# Fitting a nanobody to Cas2, round by round

A tryptophan sits on one helix of Cas2, the CRISPR-associated endonuclease from Halomonas, with a histidine beside it and an acidic helix nearby. That patch was the site for this nanobody design. Every structure here was computed, and each effect on binding comes from a calculation rather than an experiment.

The target sequence, possibly a single domain of the protein: MAVTGVNWLVCYDIRDSRRLRRVHRCCRHWGMPLQRSVFACALKAEDLGVMIEELRSLMDEGEDDVRLYPIEDLANAIIQGTTRLPLMVESLIRMQQQGIVDDDREPEG

The starting nanobody: QVQLVESGGGLVQAEGSLRLSCLVSGDISDGGYAGWYRQAPGKQREFVARITFTGLIGYADSVRGRFTISKDNSKKTLYLQMGSLQPEDTAVYYCRLYSYGSYWGQGTQVTVSS

Structure prediction before any mutation:
């Protein structure tokens, strides 16, 4: 059984181009891009705390915004517009809708 | 596919040292957020050390000052230098890589004899 559920949306508005690049790169490690400055993450509580600390180290709290919203999943997302989600994101959503689990390689199963 | 392979475990006398390695292979962009956990028989797996994407390092209180985590991105390898080992450090040590979720190695046994 794998833990595969996207449960956090991470959104940011970074005022400086250098900090923006660093925050974006950091978020690319933590989750998958949904749209400009919005990432989907599957995080256990322990990892959420680490991500929050890491993002705080990259932002300027006086002029930047970083917001993390809990969500249940993306299974019922409505996507409209000319830009499609990246194929990997669409595949993750499809897997969540189907309940497919893999790649959770816990040492004891 | 991402695979993690630990090595460097073994039998060592108390107060001795070991260096664990975790080789990361597969389709992954870089070393990222990674860490070490351990599980002694009959106990729950516990956190040992981590290093984040930006290089923030954390340790469990029981190992702070004795263990050092590091990574070499060019070799795709995570390290745990363990010093001043005690019998209570006996466990299977697992490396963990976070990338859109968790990947775990199969573990390497560390046994510290008195």
């Amino acid at each position: 059984m794998a833990v595969t559920g996207v449960n956090w949306l991470v959104c940011y508005d970074i005022r400086d181009s250098r900090r923006l690049r660093r925050v974006h790169r950091c978020c690319r490690h933590w989750g998958m891009p949904l749209q400009r400055s919005v990432f989907a993450c599957a995080l256990k509580a322990e990892d959420l705390g680490v991500m929050i600390e890491e993002l705080r180290s990259l932002m300027d709290e006086g002029e930047d915004d970083v917001r993390l919203y809990p969500i249940e999943d993306l299974a019922n997302a409505i996507i409209q517009g000319t830009t499609r989600l990246p194929l990997m994101v669409e595949s993750l959503i499809r897997m969540q809708q189907q309940g497919i689990v893999d790649d959770d390689r816990e040492p004891e199963g | 596919q991402v695979q993690l392979v630990e090595s460097g475990g073994g039998l060592v006398q108390a107060e001795g040292s070991l260096r664990l390695s975790c080789l990361v292979s597969g389709d992954i962009s870089d070393g990222g957020y990674a860490g070490w956990y351990r599980q002694a028989p009959g106990k729950q797996r516990e956190f040992v050390a981590r290093i984040t994407f930006t290089g923030l390092i954390g340790y469990a209180d029981s190992v702070r000052g004795r263990f050092t985590i590091s990574k070499d991105n060019s070799k795709k390898t995570l390290y745990l230098q363990m010093g001043s080992l005690q019998p209570e450090d006996t466990a299977v040590y697992y490396c963990r890589l976070y990338s859109y979720g968790s990947y775990w190695g199969q573990g390497t046994q560390v046994t510290v004899s008195s």

Numbering runs sequentially along each chain, with no antibody scheme. In each round, a script made replacements in the incumbent, the best nanobody so far.

At the outset, the nanobody's CDR1 loop lay against the target's His29 and Trp30, and CDR2 met the acidic helix around target Glu54. CDR3 reached the target's Trp30, Ala42 and Asp47, while framework residues touched target Glu46 and Pro107.

## Round 1: Position 33 in CDR1

With tyrosine 33 changed to serine, predicted affinity fell far below the incumbent's. The tyrosine had rested against the target's Trp30 and Val50 and hydrogen-bonded to its Asp47. The variant could not be placed on the target with confidence. Serine is probably too short to span those partners, and this version of the interface apparently could not make up the loss.

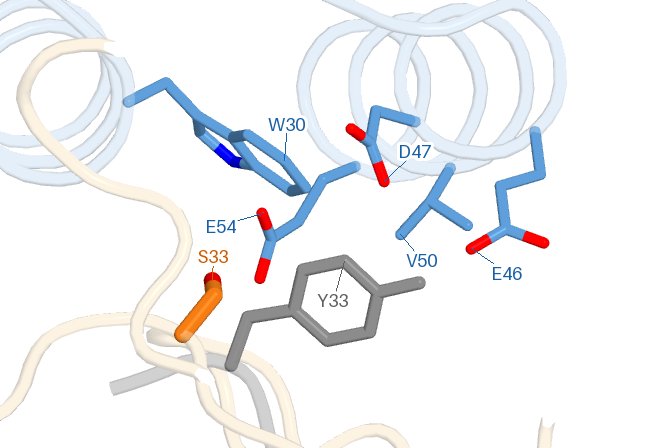
Tyrosine 33 to serine near target Trp30, Asp47 and Val50, with the old side chain in gray, the new one in orange and target residues in blue. The close-ups each come from a single predicted structure, whose polar contacts are dashed; a bond that most other predictions lack is treated as absent in the text.

## Round 2: Positions 50, 52 and 54 in CDR2

The predicted affinity conferred by arginine 50 to glutamine, threonine 52 to histidine and threonine 54 to tyrosine trailed the incumbent's by a wide margin. The nanobody's Arg50 and Thr52 had touched target Val50, and both threonines had hydrogen-bonded to target Glu54. No reliable pose emerged. Two rings may have crowded a spot suited to small hydroxyl side chains, but the three replacements cannot be judged separately.

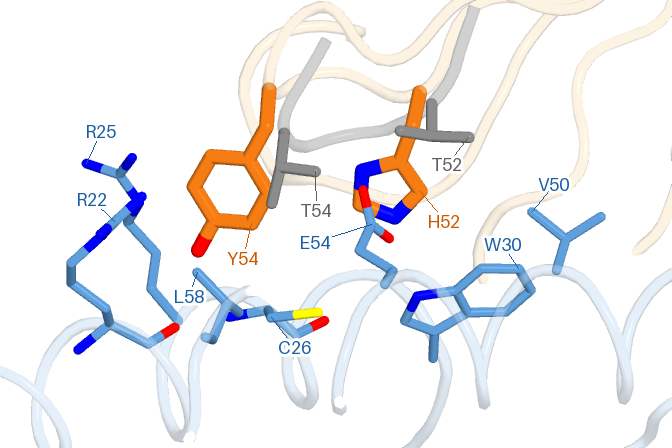
Threonine 54 to tyrosine and threonine 52 to histidine, laid onto the earlier pose near target Val50, Glu54 and Leu58.

## Round 3: Position 102 in CDR3

Modelled binding by the serine 102 to leucine variant was weaker than the incumbent's. The serine had only grazed target Asp103, and the leucine only grazed target Met1. The pose moved, and the nanobody's Phe53 lost its packing against target Glu54. Such faint local contacts do not explain the decline.

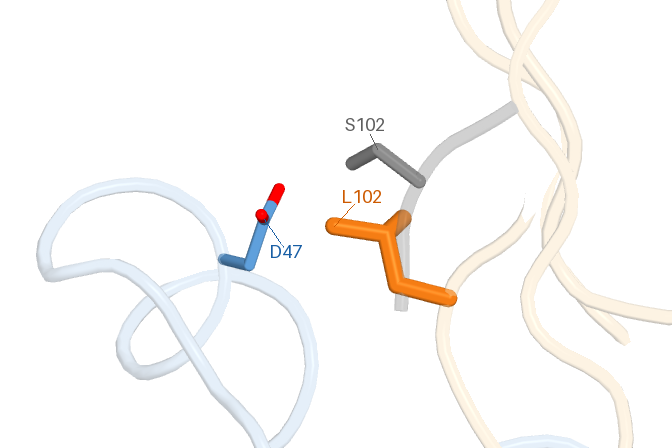
Serine 102 to leucine, shown with target Asp47.

## Round 4: Position 33 in CDR1

Changing tyrosine 33 to arginine appeared to hurt predicted binding. The arginine lay along the target's His29 and Trp30 and hydrogen-bonded to the His29 backbone, giving up the tyrosine's contacts with target Asp47 and Val50.

As the nanobody shifted, its Phe53 left target Trp30 and Glu54 for Arg25, Cys26 and Leu58, and its Tyr37 lost a hydrogen bond to target Glu46. A positive charge might look attractive near so many acids, but this one formed no salt bridge, and the lost polar links may have outweighed the gains.

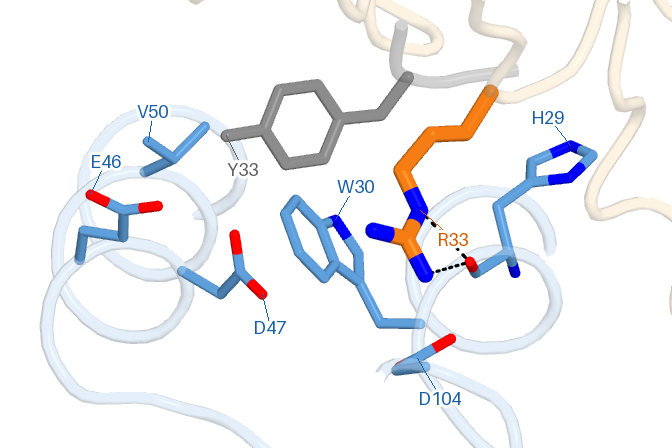
Tyrosine 33 to arginine among target His29, Trp30, Asp47 and Val50.

## Round 5: Positions 56, 102 and 103

Together, leucine 56 to methionine, serine 102 to alanine and tyrosine 103 to phenylalanine seemed to diminish computed affinity. Of the original residues, only Leu56 in CDR2 had made a firm contact, with target Glu53. The two CDR3 residues had contributed little or nothing directly. The variant's placement was uncertain, so the contacts cannot say which of these conservative changes mattered.

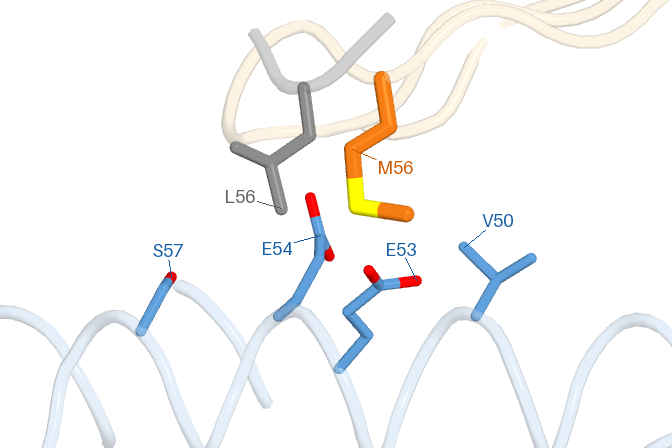
Leucine 56 to methionine beside target Glu53, Glu54 and Ser57.

## Round 6: Position 53 in CDR2

After phenylalanine 53 became leucine, predicted affinity dropped relative to the incumbent. The ring had nestled against the target's His29, Trp30 and Glu54. Leucine kept only the backbone hydrogen bond to Glu54, and in the altered pose the nanobody's Tyr100 lost its bond to the backbone of target Arg28. Being hydrophobic was apparently not enough here, where a broad, flat ring could cover more surface.

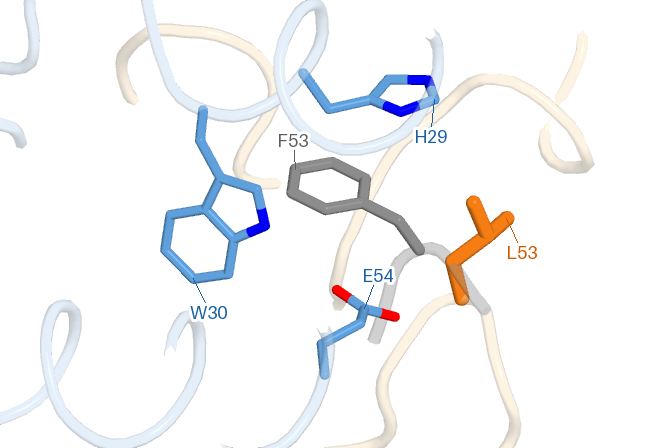
Phenylalanine 53 to leucine near target His29, Trp30 and Glu54.

## Round 7: Positions 33, 53 and 100

The affinity expected from tyrosine 33 to lysine, phenylalanine 53 to aspartate and tyrosine 100 to arginine lagged far behind the incumbent's. No dependable complex was found. The first two rings had flanked target Trp30, and the third had covered target Gly31 and Met32.

Charged groups are costly to bury without a partner, and the new aspartate may also have been repelled by target Glu54. No single replacement can be blamed.

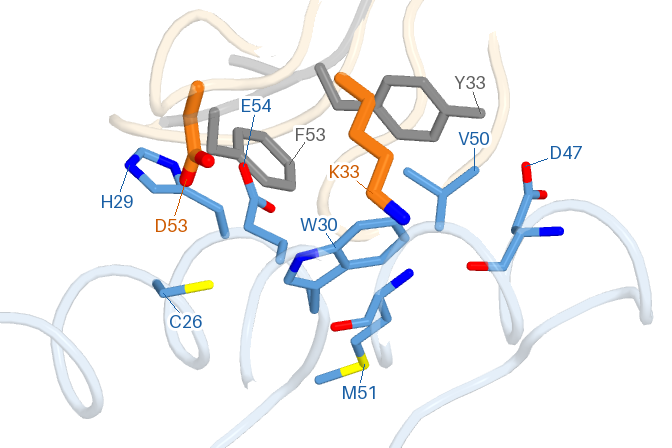
Tyrosine 33 to lysine and phenylalanine 53 to aspartate, laid onto the earlier pose near target His29, Trp30, Asp47 and Glu54.

## Round 8: Position 98 in CDR3

Predicted binding by the tyrosine 98 to lysine variant surpassed the incumbent's. The tyrosine had touched the target's Trp30, Leu43 and Asp47 and hydrogen-bonded to the backbones of Trp30 and Ala42. Lysine kept the Ala42 bond and still lay against Trp30 and Asp47. Its greasy stem and positive tip plausibly suit a spot between a ring and an acid, although no salt bridge appeared.

The nanobody also repositioned. Its Gly32 gained a backbone-to-backbone hydrogen bond with target His29, and its Phe53 moved from target Trp30 and Glu54 to Arg25 and Cys26. Its Tyr100 let go of target Arg28. The benefit may owe as much to this new fit as to the lysine itself, which was carried forward.

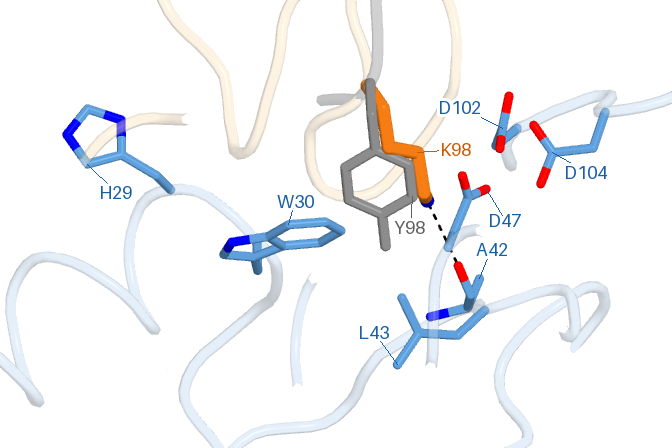
Tyrosine 98 to lysine among target Trp30, Ala42, Leu43 and Asp47.

## Round 9: Position 32 in CDR1

Swapping glycine 32 for proline looked harmful to modelled binding. Proline touched the target's His29 and Trp30, but the glycine's backbone bond to His29 disappeared. Proline has no amide hydrogen to donate and restricts the backbone, either of which could account for that.

The nanobody's Lys98 gained a salt bridge with target Asp47 while losing target Trp30 and Ala42, and its Phe53 lost the backbone bond to target Glu54. The new salt bridge apparently did not repay those losses.

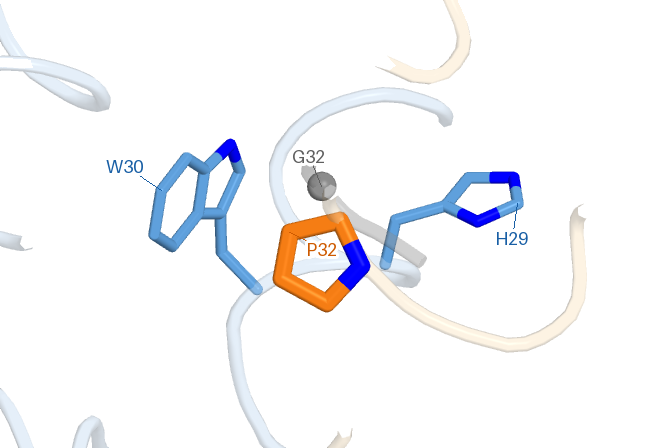
Glycine 32 to proline beside target His29 and Trp30.

## Round 10: Position 33 in CDR1

Tyrosine 33 to serine, now made alongside Lys98, seemed to enhance predicted affinity. The tyrosine had contacted the target's Trp30, Asp47 and Val50, with a hydrogen bond to Asp47. Serine touched only Trp30, the pose adjusted, and this variant became the incumbent.

The same replacement had been very damaging in round 1, and only position 98 differed between the two backgrounds. Perhaps the lysine's fit made the tyrosine dispensable, and a smaller residue let the loops settle. The contacts alone do not explain the gain, but the value of one position clearly depended on another.

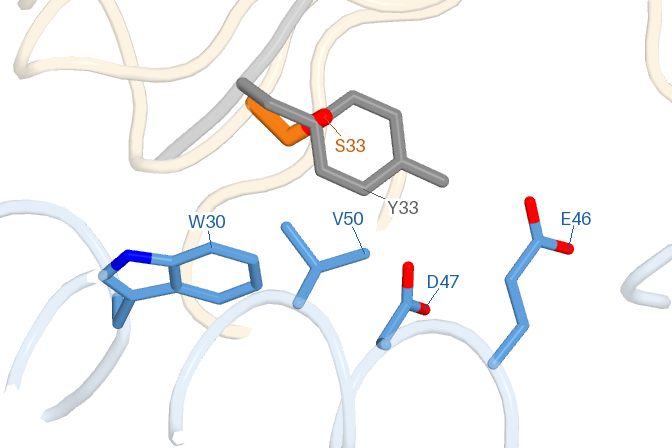
Tyrosine 33 to serine near target Trp30, Asp47 and Val50.

## Round 11: Position 50 in CDR2

With arginine 50 replaced by threonine, computed affinity sank well below the incumbent's. By now the arginine formed a salt bridge with target Glu46 as well as leaning on target Val50. The variant had no trustworthy pose. Threonine offers neither the reach nor the charge, which suggests the arginine was an anchor. That also fits round 2, where it was among the residues removed.

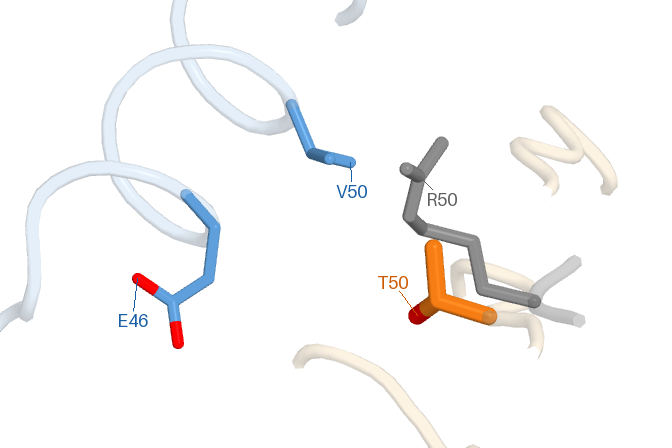
Arginine 50 to threonine near target Glu46 and Val50.

## Round 12: Positions 53, 54 and 102

The predicted affinity conferred by phenylalanine 53 to tryptophan, threonine 54 to alanine and serine 102 to leucine exceeded the incumbent's. All three were kept.

Tryptophan preserved the phenylalanine's contacts with the target's Arg25, Cys26 and His29 and extended to Arg22. Alanine gave up the threonine's side-chain hydrogen bond to target Glu54 and its contact with Leu58, but both new CDR2 residues still bonded to Glu54 through their backbones. Where serine had rested on target Glu106, leucine merely brushed Asp104 and Glu106. The nanobody's Tyr100 also gained a backbone bond with target Trp30.

The larger ring is an appealing explanation, since tryptophan lies well against arginine side chains, but it was never tested alone. Leu102, unfavorable by itself in round 3, may simply have come along.

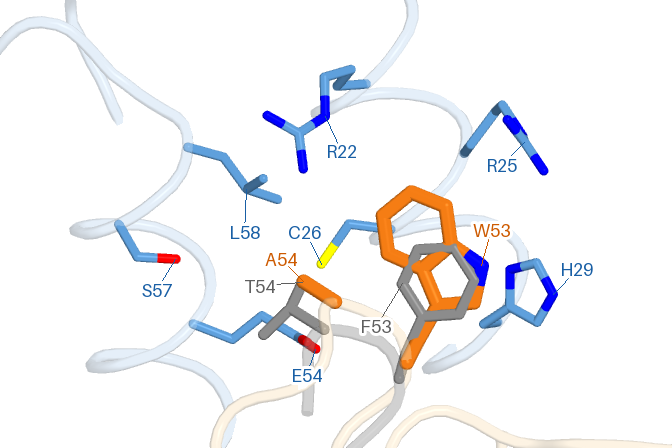
Phenylalanine 53 to tryptophan and threonine 54 to alanine near target Arg22, Arg25, Cys26, His29 and Glu54.

## Round 13: Position 33 in CDR1

Modelled binding by the serine 33 to isoleucine variant fell far short of the incumbent's. Isoleucine kept the contact with target Trp30 and added Val50. However, the nanobody's Lys98 lost its packing against target Trp30 and Asp47, and its Tyr100 came away from target Ala40.

Size alone is an unlikely cause, since tyrosine had coexisted with Lys98. Isoleucine branches close to the backbone and has no hydroxyl, so it may have disturbed CDR3 in a way that tyrosine and serine did not.

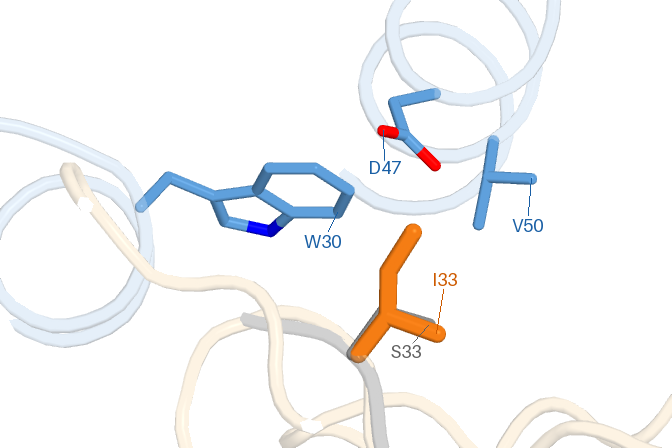
Serine 33 to isoleucine among target Trp30, Asp47 and Val50.

## Round 14: Positions 31, 52 and 103

The combination of glycine 31 to asparagine, threonine 52 to aspartate and tyrosine 103 to arginine appeared to hurt predicted binding badly. The glycine had skimmed target His29, the threonine had hydrogen-bonded to target Glu54, and the tyrosine had no consistent partner. The variant's position was unresolved. Repulsion between the new aspartate and target Glu54 is a natural suspect, though the other replacements may share responsibility.

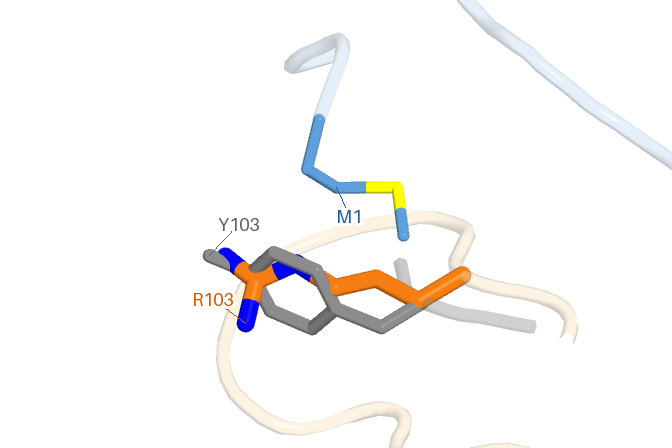
Tyrosine 103 to arginine, laid onto the earlier pose and shown with target Met1.

## Round 15: Position 32 in CDR1

Glycine 32 to methionine seemed to diminish computed affinity sharply. The glycine's backbone had bonded to that of target His29, whereas the variant found no convincing pose. Unlike proline, methionine retains its amide hydrogen. The two results together suggest that this close approach needs glycine's small size or its backbone freedom.

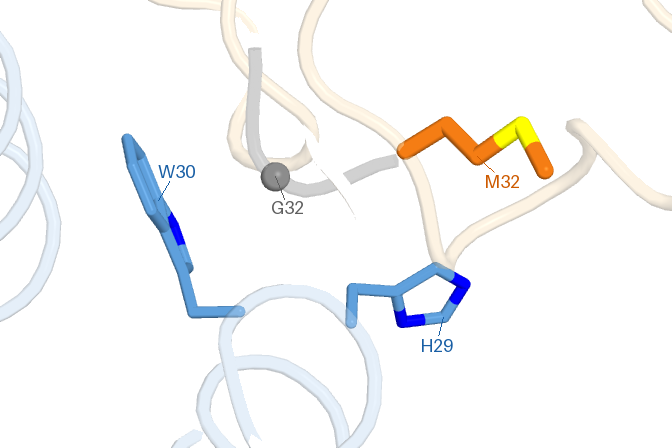
Glycine 32 to methionine, laid onto the earlier pose beside target His29 and Trp30.

## Round 16: Position 54 in CDR2

Once alanine 54 became arginine, predicted affinity dropped steeply from the incumbent's. Alanine had sat against target Glu54 and bonded to it through the backbone. The variant could not be positioned reliably.

Arginine could in principle pair with that glutamate, but it may be too bulky here, and the target's Arg22 and Arg25 are nearby. A preference for small residues would fit threonine, alanine and the tyrosine included in round 2.

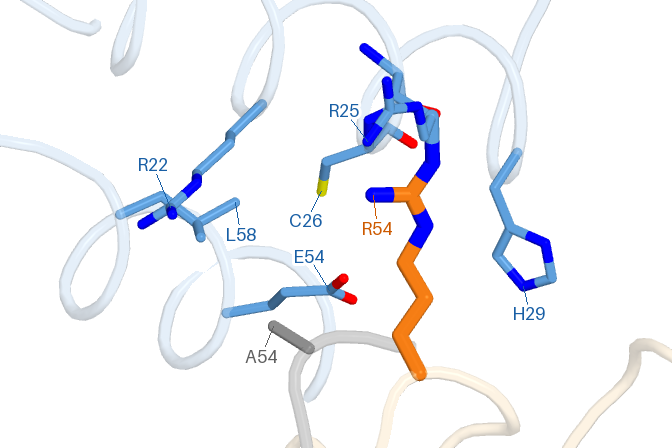
Alanine 54 to arginine, laid onto the earlier pose near target Arg22, Arg25, Glu54 and Leu58.

## The resulting design

The best design overall came from round 12: QVQLVESGGGLVQAEGSLRLSCLVSGDISDGGSAGWYRQAPGKQREFVARITWAGLIGYADSVRGRFTISKDNSKKTLYLQMGSLQPEDTAVYYCRLKSYGLYWGQGTQVTVSS

It differed from the start by Ser33, Trp53, Ala54, Lys98 and Leu102. Its interface was modelled with confidence, and its predicted binding was far stronger than the starting nanobody's.

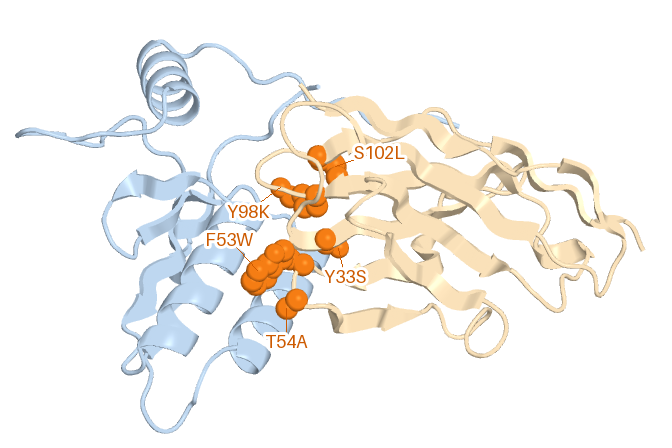
The final complex, with the target in pale blue, the nanobody in pale orange and side chains that differ from the start as orange spheres.

## What this target wants from a binder

Around the target's His29 and Trp30, the predictions favor a closely fitting CDR1, with glycine at binder position 32 and lysine at 98 in CDR3. Serine was preferred at 33, but only with that lysine present. They also favor a large aromatic ring at binder position 53, against the helix running from target Arg22 to His29.

Along the acidic helix, the favored design offered Arg50 to target Glu46, Arg96 to target Asp47, and Thr52 and a small residue at 54 to target Glu54. Its Tyr100 covered the patch around target Met32 and Ala40, and framework residues held target Pro107. Of these, only positions 50 and 54 were varied alone, so the rest are supported mainly by their modelled contacts.

The predictions argue against a side chain at binder position 32, isoleucine or arginine at 33, leucine at 53, bulk at 54 and removal of Arg50. More tentatively, they discourage acidic residues facing target Glu54. Above all, they favor judging each replacement by its effect on its neighbors, because an added contact repeatedly came at the expense of existing ones.